Side-chain swaps in a nanobody against TonB

The target was the energy transducer TonB from Burkholderiaceae.

Target sequence: MSGLDQYKVAAAQRVTEVNAREITPGNPQPMLRSVVSLEYWVDRGGNVTRVALYRSNGDHEAERIAIASLRRASPLPAPSRALVDSSGRVRAVETWLFNNDGRYQLRSVAAPQIDGQ

Starting nanobody, numbered sequentially along the chain: QVQLQESGGGLVQAGGSLRLSCAASRSISSFNMMNWYRQPPGMQRELVATILSSGATGYADSVKGRFTISRDRARNTVYLQMNSLKPEDTGVYYCNADVQRSGSSVPDEYWGQGTQVTVSS

Structure prediction before any mutation:
Amino acid sequence: MSGLDQYKVAAAQRVTEVNAREITPGNPQPMLRSVVSLEYWVDRGGNVTRVALYRSNGDHEAERIAIASLRRASPLPAPSRALVDSSGRVRAVETWLFNNDGRYQLRSVAAPQIDGQ
Amino acid sequence: QVQLQESGGGLVQAGGSLRLSCAASRSISSFNMMNWYRQPPGMQRELVATILSSGATGYADSVKGRFTISRDRARNTVYLQMNSLKPEDTGVYYCNADVQRSGSSVPDEYWGQGTQVTVSS
């Protein structure tokens, strides 16, 4: 697992910890209410400096919740120097997996789904 | 490099069904997600359906209950079953894949050329 892969897991853990009351208990459901992907940038101090909608199925409430959850978790873990690009930031994509009740898990740390292909 | 090829589009009367296929040139088991988008005439491209590597799915509200995304890993193919079609479903349908390689900050994104779906009233 690369340093960036490890960083993405650590960041997702931080988001999960900060937003514990919003987290889906157990496994994500096979047919999700929403799938929201966000692109985010983190500076050397772990501050989330930019968030952009990367992909969404059009559930605007889920989009708003995902963005808020990520900003609330700032600062994220400080990235190592090796991960930081020429602008001084780490750029990554994370995906929120929403259940019908509006709670979610982040794909980087989500529980395994029950067979549902 | 990934090649995606859509097929199965055509002209259908309202209330009818179509099944779109998207054949990938590489194993879809390595993809983080595969998506169907559509571009209605004169409008921006919009996400219709998603299938994640886990098998979890998601849909735009306008198609929930009518459209089903599925996959066949052995055939490296993703499908969109479209039932109860309406004239507003008319557009070019695109297959899209995200490949998130280890150590990459942003997924590599691949698009098919599209297949036309026309739903007559």

Every structure and binding outcome here came from prediction, and nothing was measured.

Design 1. G58I, in CDR2, was expected to hurt relative to the starting nanobody, which served as the first parent sequence. The glycine had only grazed target L32 and V35, and with isoleucine the complex could not be modelled reliably. A branched side chain may have found no room there. The swap was dropped.

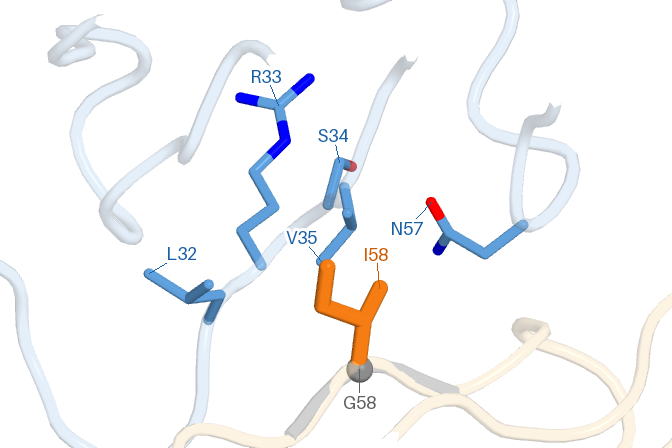
G58I laid onto the parent's pose near target L32, R33, S34, V35 and N57, with the old residue gray, the new one orange and target residues blue. These views use one predicted model apiece and draw its polar contacts as dashes; only those that persist from model to model count as bonds in the text.

Design 2. S104D, in CDR3, left predicted affinity about the same. Serine and aspartate both hydrogen-bonded to target K8 through the binder's backbone, which may explain why the side chain mattered little. The added negative charge formed no salt bridge with that lysine, and the parent sequence kept its serine.

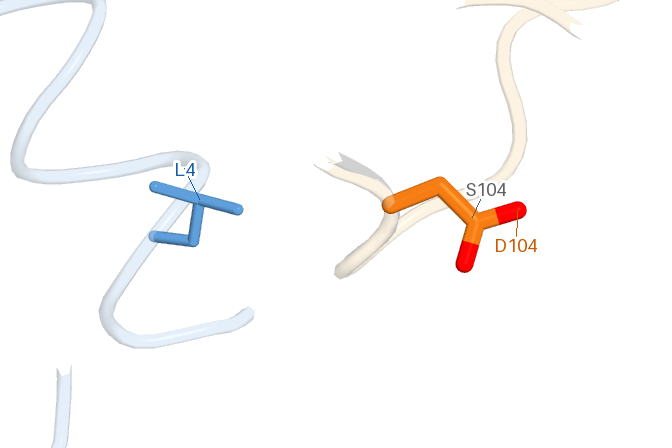
S104D, shown with target L4.

Design 3. With N32D, in CDR1, predicted affinity increased. Asparagine had simply rested against target R107, whereas aspartate, similar in size but negatively charged, formed a salt bridge with it. That pairing apparently outweighed the loss of the backbone hydrogen bond from binder S104 to target K8. This design became the parent sequence.

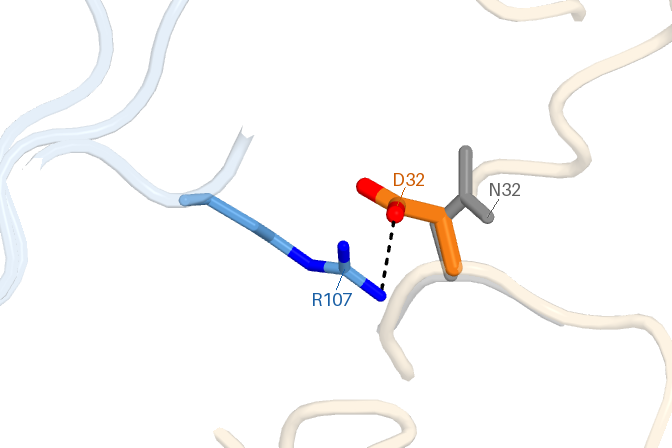
N32D, shown with target R107.

Design 4. The CDR2 swap L52Y was expected to give a much weaker binder. Leucine had made a hydrophobic contact with target L97, while the tyrosine variant had no dependable binding position. The longer, rigid ring was perhaps too bulky for this spot, and leucine stayed.

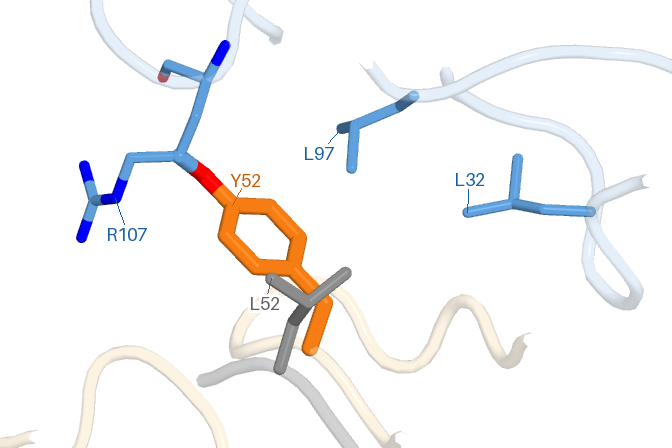
L52Y, shown with target L32, L97 and R107.

Design 5. N35K, in CDR1, sharply decreased predicted affinity. The asparagine had been in only marginal contact with target R55, and with lysine the placement of the nanobody became uncertain. A long, positive side chain beside an arginine could have caused both crowding and repulsion. The parent sequence was unchanged.

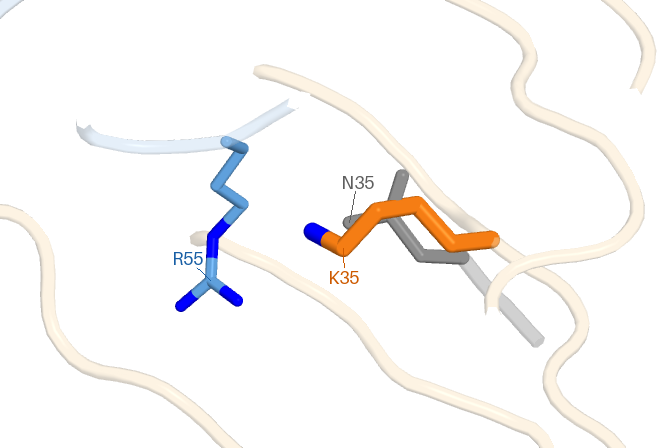
N35K, shown with target R55.

Design 6. M33Q, in CDR1, was expected to help. Methionine had lain against target R55, whereas glutamine, of similar length but tipped with a polar amide, hydrogen-bonded to target R107. CDR3 also engaged further: binder S104 recovered its backbone bond to target K8, binder S105 settled against target R91, and binder E109 hydrogen-bonded to target Y54. Binder L52 lost touch with target L97. The benefit may therefore have come from both the new bond and a wider adjustment of the fit. This design, carrying D32 and Q33, became the parent sequence.

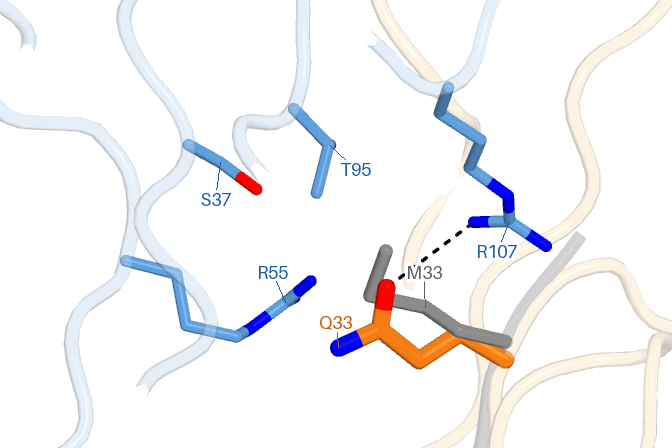
M33Q, shown with target S37, R55, T95 and R107.

Design 7. N35D was expected to hurt considerably. In the current parent sequence the asparagine sat against target R55, and aspartate turned that contact into a salt bridge, while binder S105 lost its hydrogen bond to the backbone of target R91. These contacts did not readily explain so large a penalty. One possibility was an excess of negative charge, since binder D98 and E109 already paired with the same arginine. The swap was rejected.

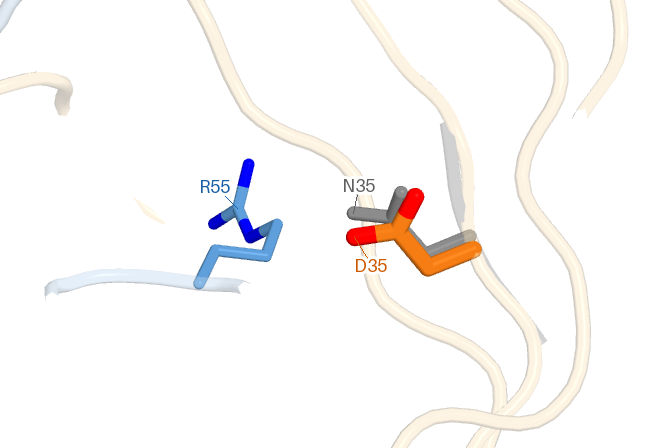
N35D, shown with target R55.

Design 8. Predicted affinity fell steeply with P107K, in CDR3. The proline ring had nestled against target Y54 and V93, and the lysine variant yielded no trustworthy complex. Proline probably supplied both a compact nonpolar surface and a restraint on the loop's shape, neither of which a flexible, charged lysine would reproduce. Proline was retained.

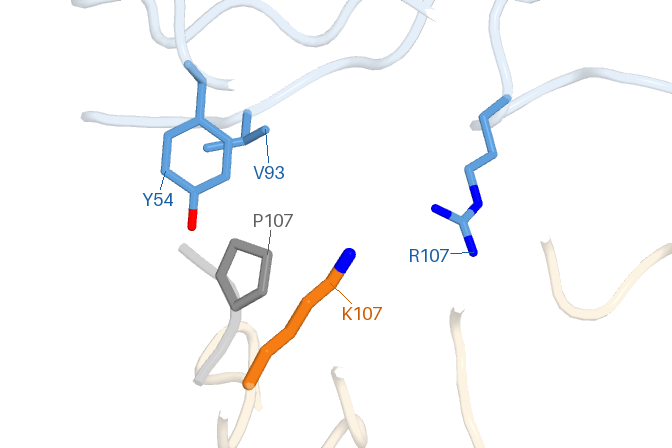
P107K, shown with target Y54, V93 and R107.

Design 9. The CDR3 variant D98N was expected to be a far weaker binder. Aspartate had formed a salt bridge with target R55, and with asparagine no bound arrangement could be assigned with confidence. Because the swap nearly preserved the shape while removing the charge, it suggested that the charge itself was important. D98 stayed.

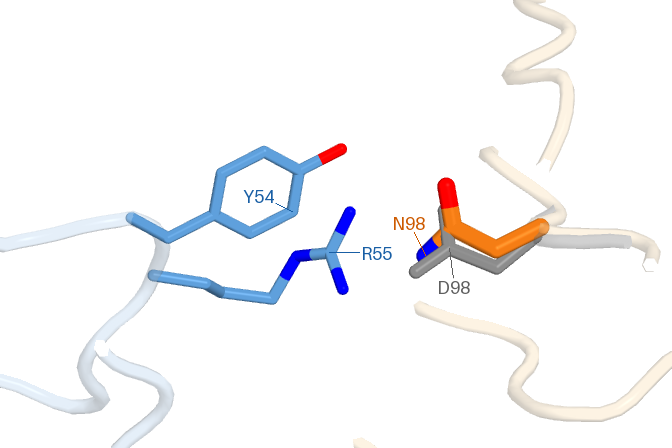
D98N laid onto the parent's pose, with target Y54 and R55.

Design 10. A56T, in CDR2, greatly decreased predicted affinity. Alanine had touched target L32, and threonine reached target P30 as well. Elsewhere, binder N35 lost contact with target R55 and binder E109 lost its hydrogen bond to target Y54. The larger, branched residue may have nudged the nanobody out of position, trading a local contact for distant ones. It was not carried forward.

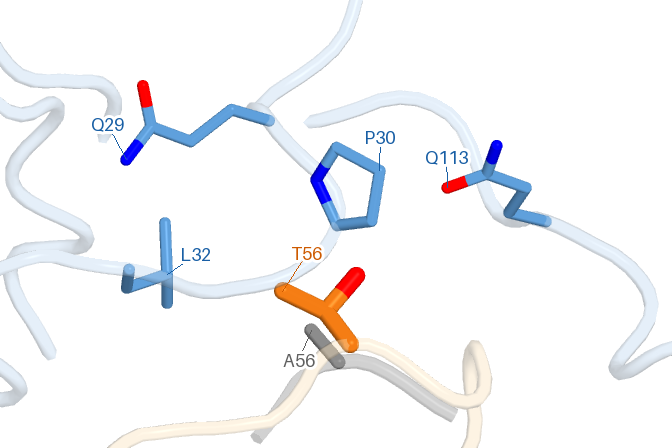
A56T, shown with target Q29, P30, L32 and Q113.

Design 11. T57K, also in CDR2, was expected to hurt badly. Lysine preserved the backbone-to-backbone hydrogen bonds that threonine had made with target P30 and L32. However, binder D32 lost its backbone bond to target R107, binder N35 left target R55, and binder S105 lost its bond to the backbone of target R91. The cost seemed to lie in the overall fit, although the local contacts did not show why. Threonine remained.

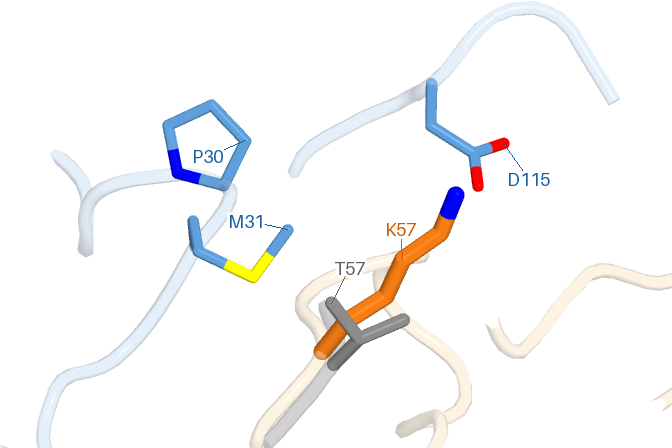
T57K, shown with target P30, M31 and D115.

Design 12. With D98Y, predicted affinity decreased by a wide margin. The aspartate's salt bridge to target R55 gave way to a complex too uncertain to interpret. An aromatic ring can stack against arginine, but here it apparently could not stand in for the negative charge. The swap was discarded.

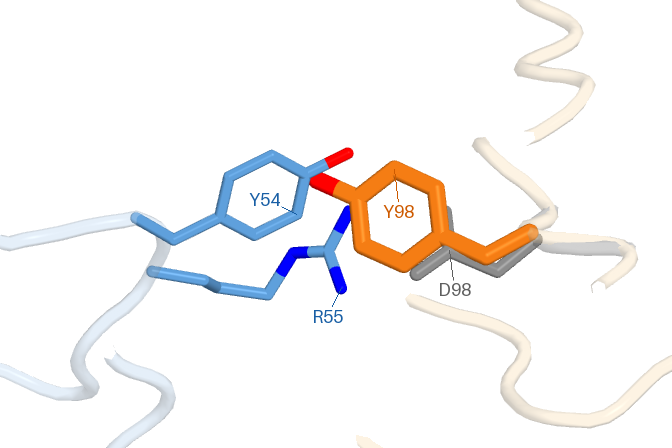
D98Y laid onto the parent's pose, with target Y54 and R55.

Design 13. Q33L was expected to produce a much weaker binder. Leucine could not make glutamine's side-chain hydrogen bond to target R107, and no reliable pose emerged. Lost polarity was probably not the whole story, because the nonpolar methionine had supported a modelled complex in earlier designs. Leucine's shorter, branched shape may also have fitted poorly. Q33 was kept.

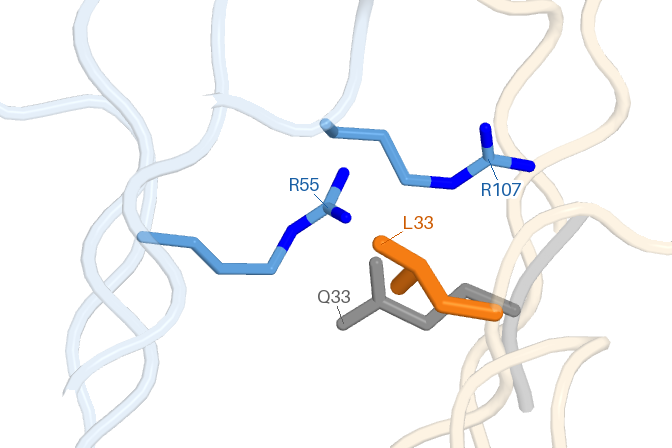
Q33L, shown with target R55 and R107.

Design 14. D98M was expected to hurt severely. Methionine had no charge to offer target R55 in place of the aspartate's salt bridge, and the binding position was again unresolved. An amide, an aromatic ring and a flexible nonpolar chain had now fared alike here, pointing to the missing carboxylate as the common cause. The parent sequence stood.

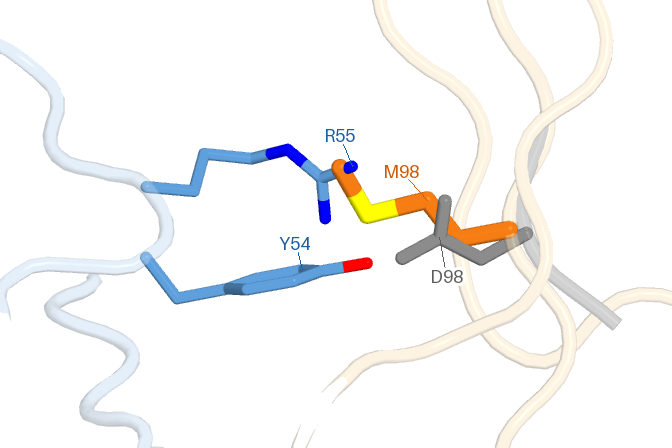
D98M laid onto the parent's pose, with target Y54 and R55.

Design 15. N35Y brought a large decrease in predicted affinity. Tyrosine lay against target R55, as asparagine had, and added a hydrogen bond to it, while binder D32 gained close contact and a salt bridge with target R107. But binder Q33 switched its hydrogen bond from target R107 to T95, binder L47 lost contact with target R55, and binder S102 lost its bond to target D5. Taken with the lysine and aspartate results, this suggested that the position tolerated neither extra bulk nor charge. Asparagine stayed.

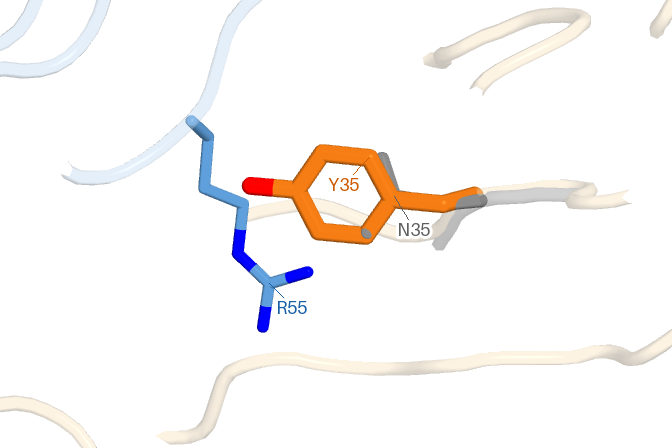
N35Y, shown with target R55.

Design 16. The T57P variant was expected to be a substantially weaker binder. Proline kept the backbone pairing with target L32 and touched target M31, but lost the pairing with target P30, consistent with its lack of a backbone NH. Binder L52 regained contact with target L97, while binder D32 lost its backbone bond to target R107, as it had with T57K. Threonine may thus have helped seat the neighboring loops, and it was retained.

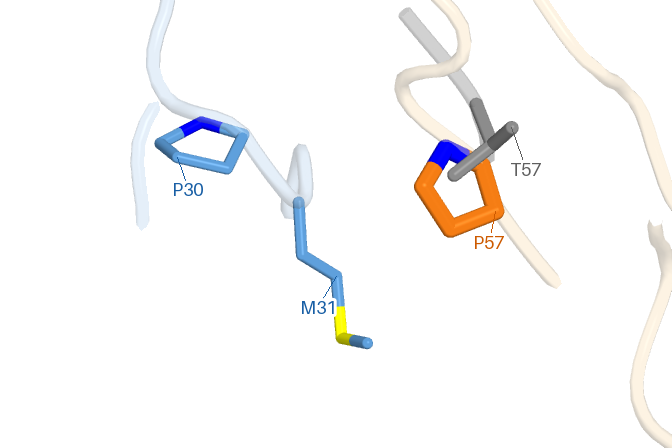
T57P, shown with target P30 and M31.

Design 17. S54N, in CDR2, decreased predicted affinity. Serine had both touched and hydrogen-bonded to target Q113, whereas asparagine held no consistent contact with the target. Although both residues are polar, the short hydroxyl side chain probably suited the spacing better than the longer amide. The swap was dropped.

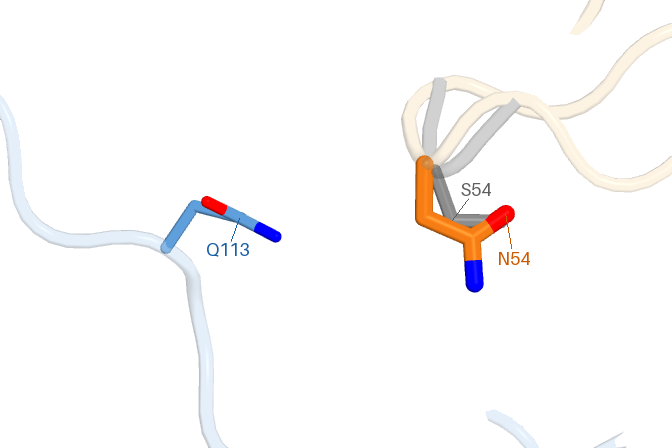
S54N, shown with target Q113.

Design 18. D32E was expected to make essentially no difference. In this parent sequence, aspartate engaged target R107 through a backbone hydrogen bond, without the salt bridge seen in design 3. The longer glutamate kept that bond, lay against the arginine and formed a salt bridge, but binder E109 lost its hydrogen bond to target Y54. Gain and loss may have cancelled, and D32 stayed.

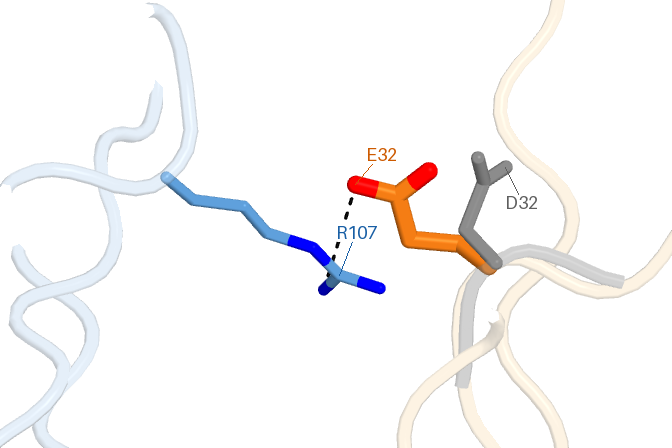
D32E, shown with target R107.

The best design overall was design 6, which carried N32D and M33Q. It was expected to be a much stronger binder than the starting nanobody, although its modelled interface was only moderately certain.

Final sequence: QVQLQESGGGLVQAGGSLRLSCAASRSISSFDQMNWYRQPPGMQRELVATILSSGATGYADSVKGRFTISRDRARNTVYLQMNSLKPEDTGVYYCNADVQRSGSSVPDEYWGQGTQVTVSS

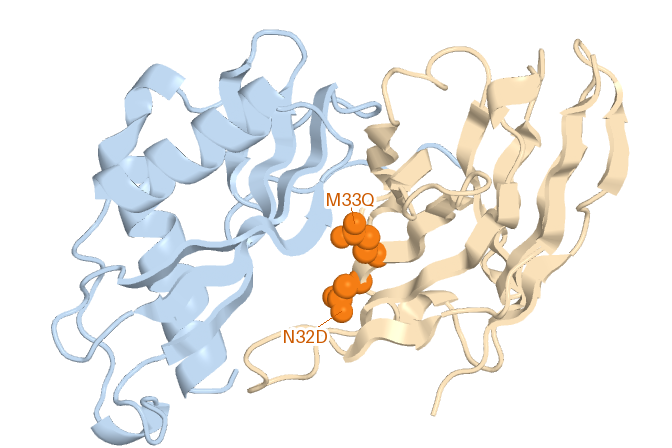
The whole final complex, with the target pale blue, the binder pale orange and the side chains that differ from the start as orange spheres.

The predictions favored a binder that met the target's R55 and R107 with well-placed acidic and polar groups. For target R107, that meant aspartate or glutamate at binder position 32 and glutamine at 33. For target R55, it meant aspartate at binder position 98 and a small, neutral asparagine at 35, alongside binder Y37, L47 and E109, which made contacts but were never varied.

Around these sites, the predictions favored compact residues. In CDR2, these were binder G58, A56 against target L32, T57 pairing with the backbone of target P30 and L32, and S54 bonding to target Q113, with leucine preferred to tyrosine at 52. In CDR3, binder P107 suited target Y54 and V93, while binder position 104 worked through its backbone and accepted serine or aspartate.

The changes to avoid were neutralizing binder D98, adding charge or bulk at 35, enlarging the CDR2 residues, and placing leucine at 33, proline at 57 or lysine at 107. A new local contact was not enough on its own, since several designs gained one, lost contacts elsewhere and were predicted to bind much more weakly.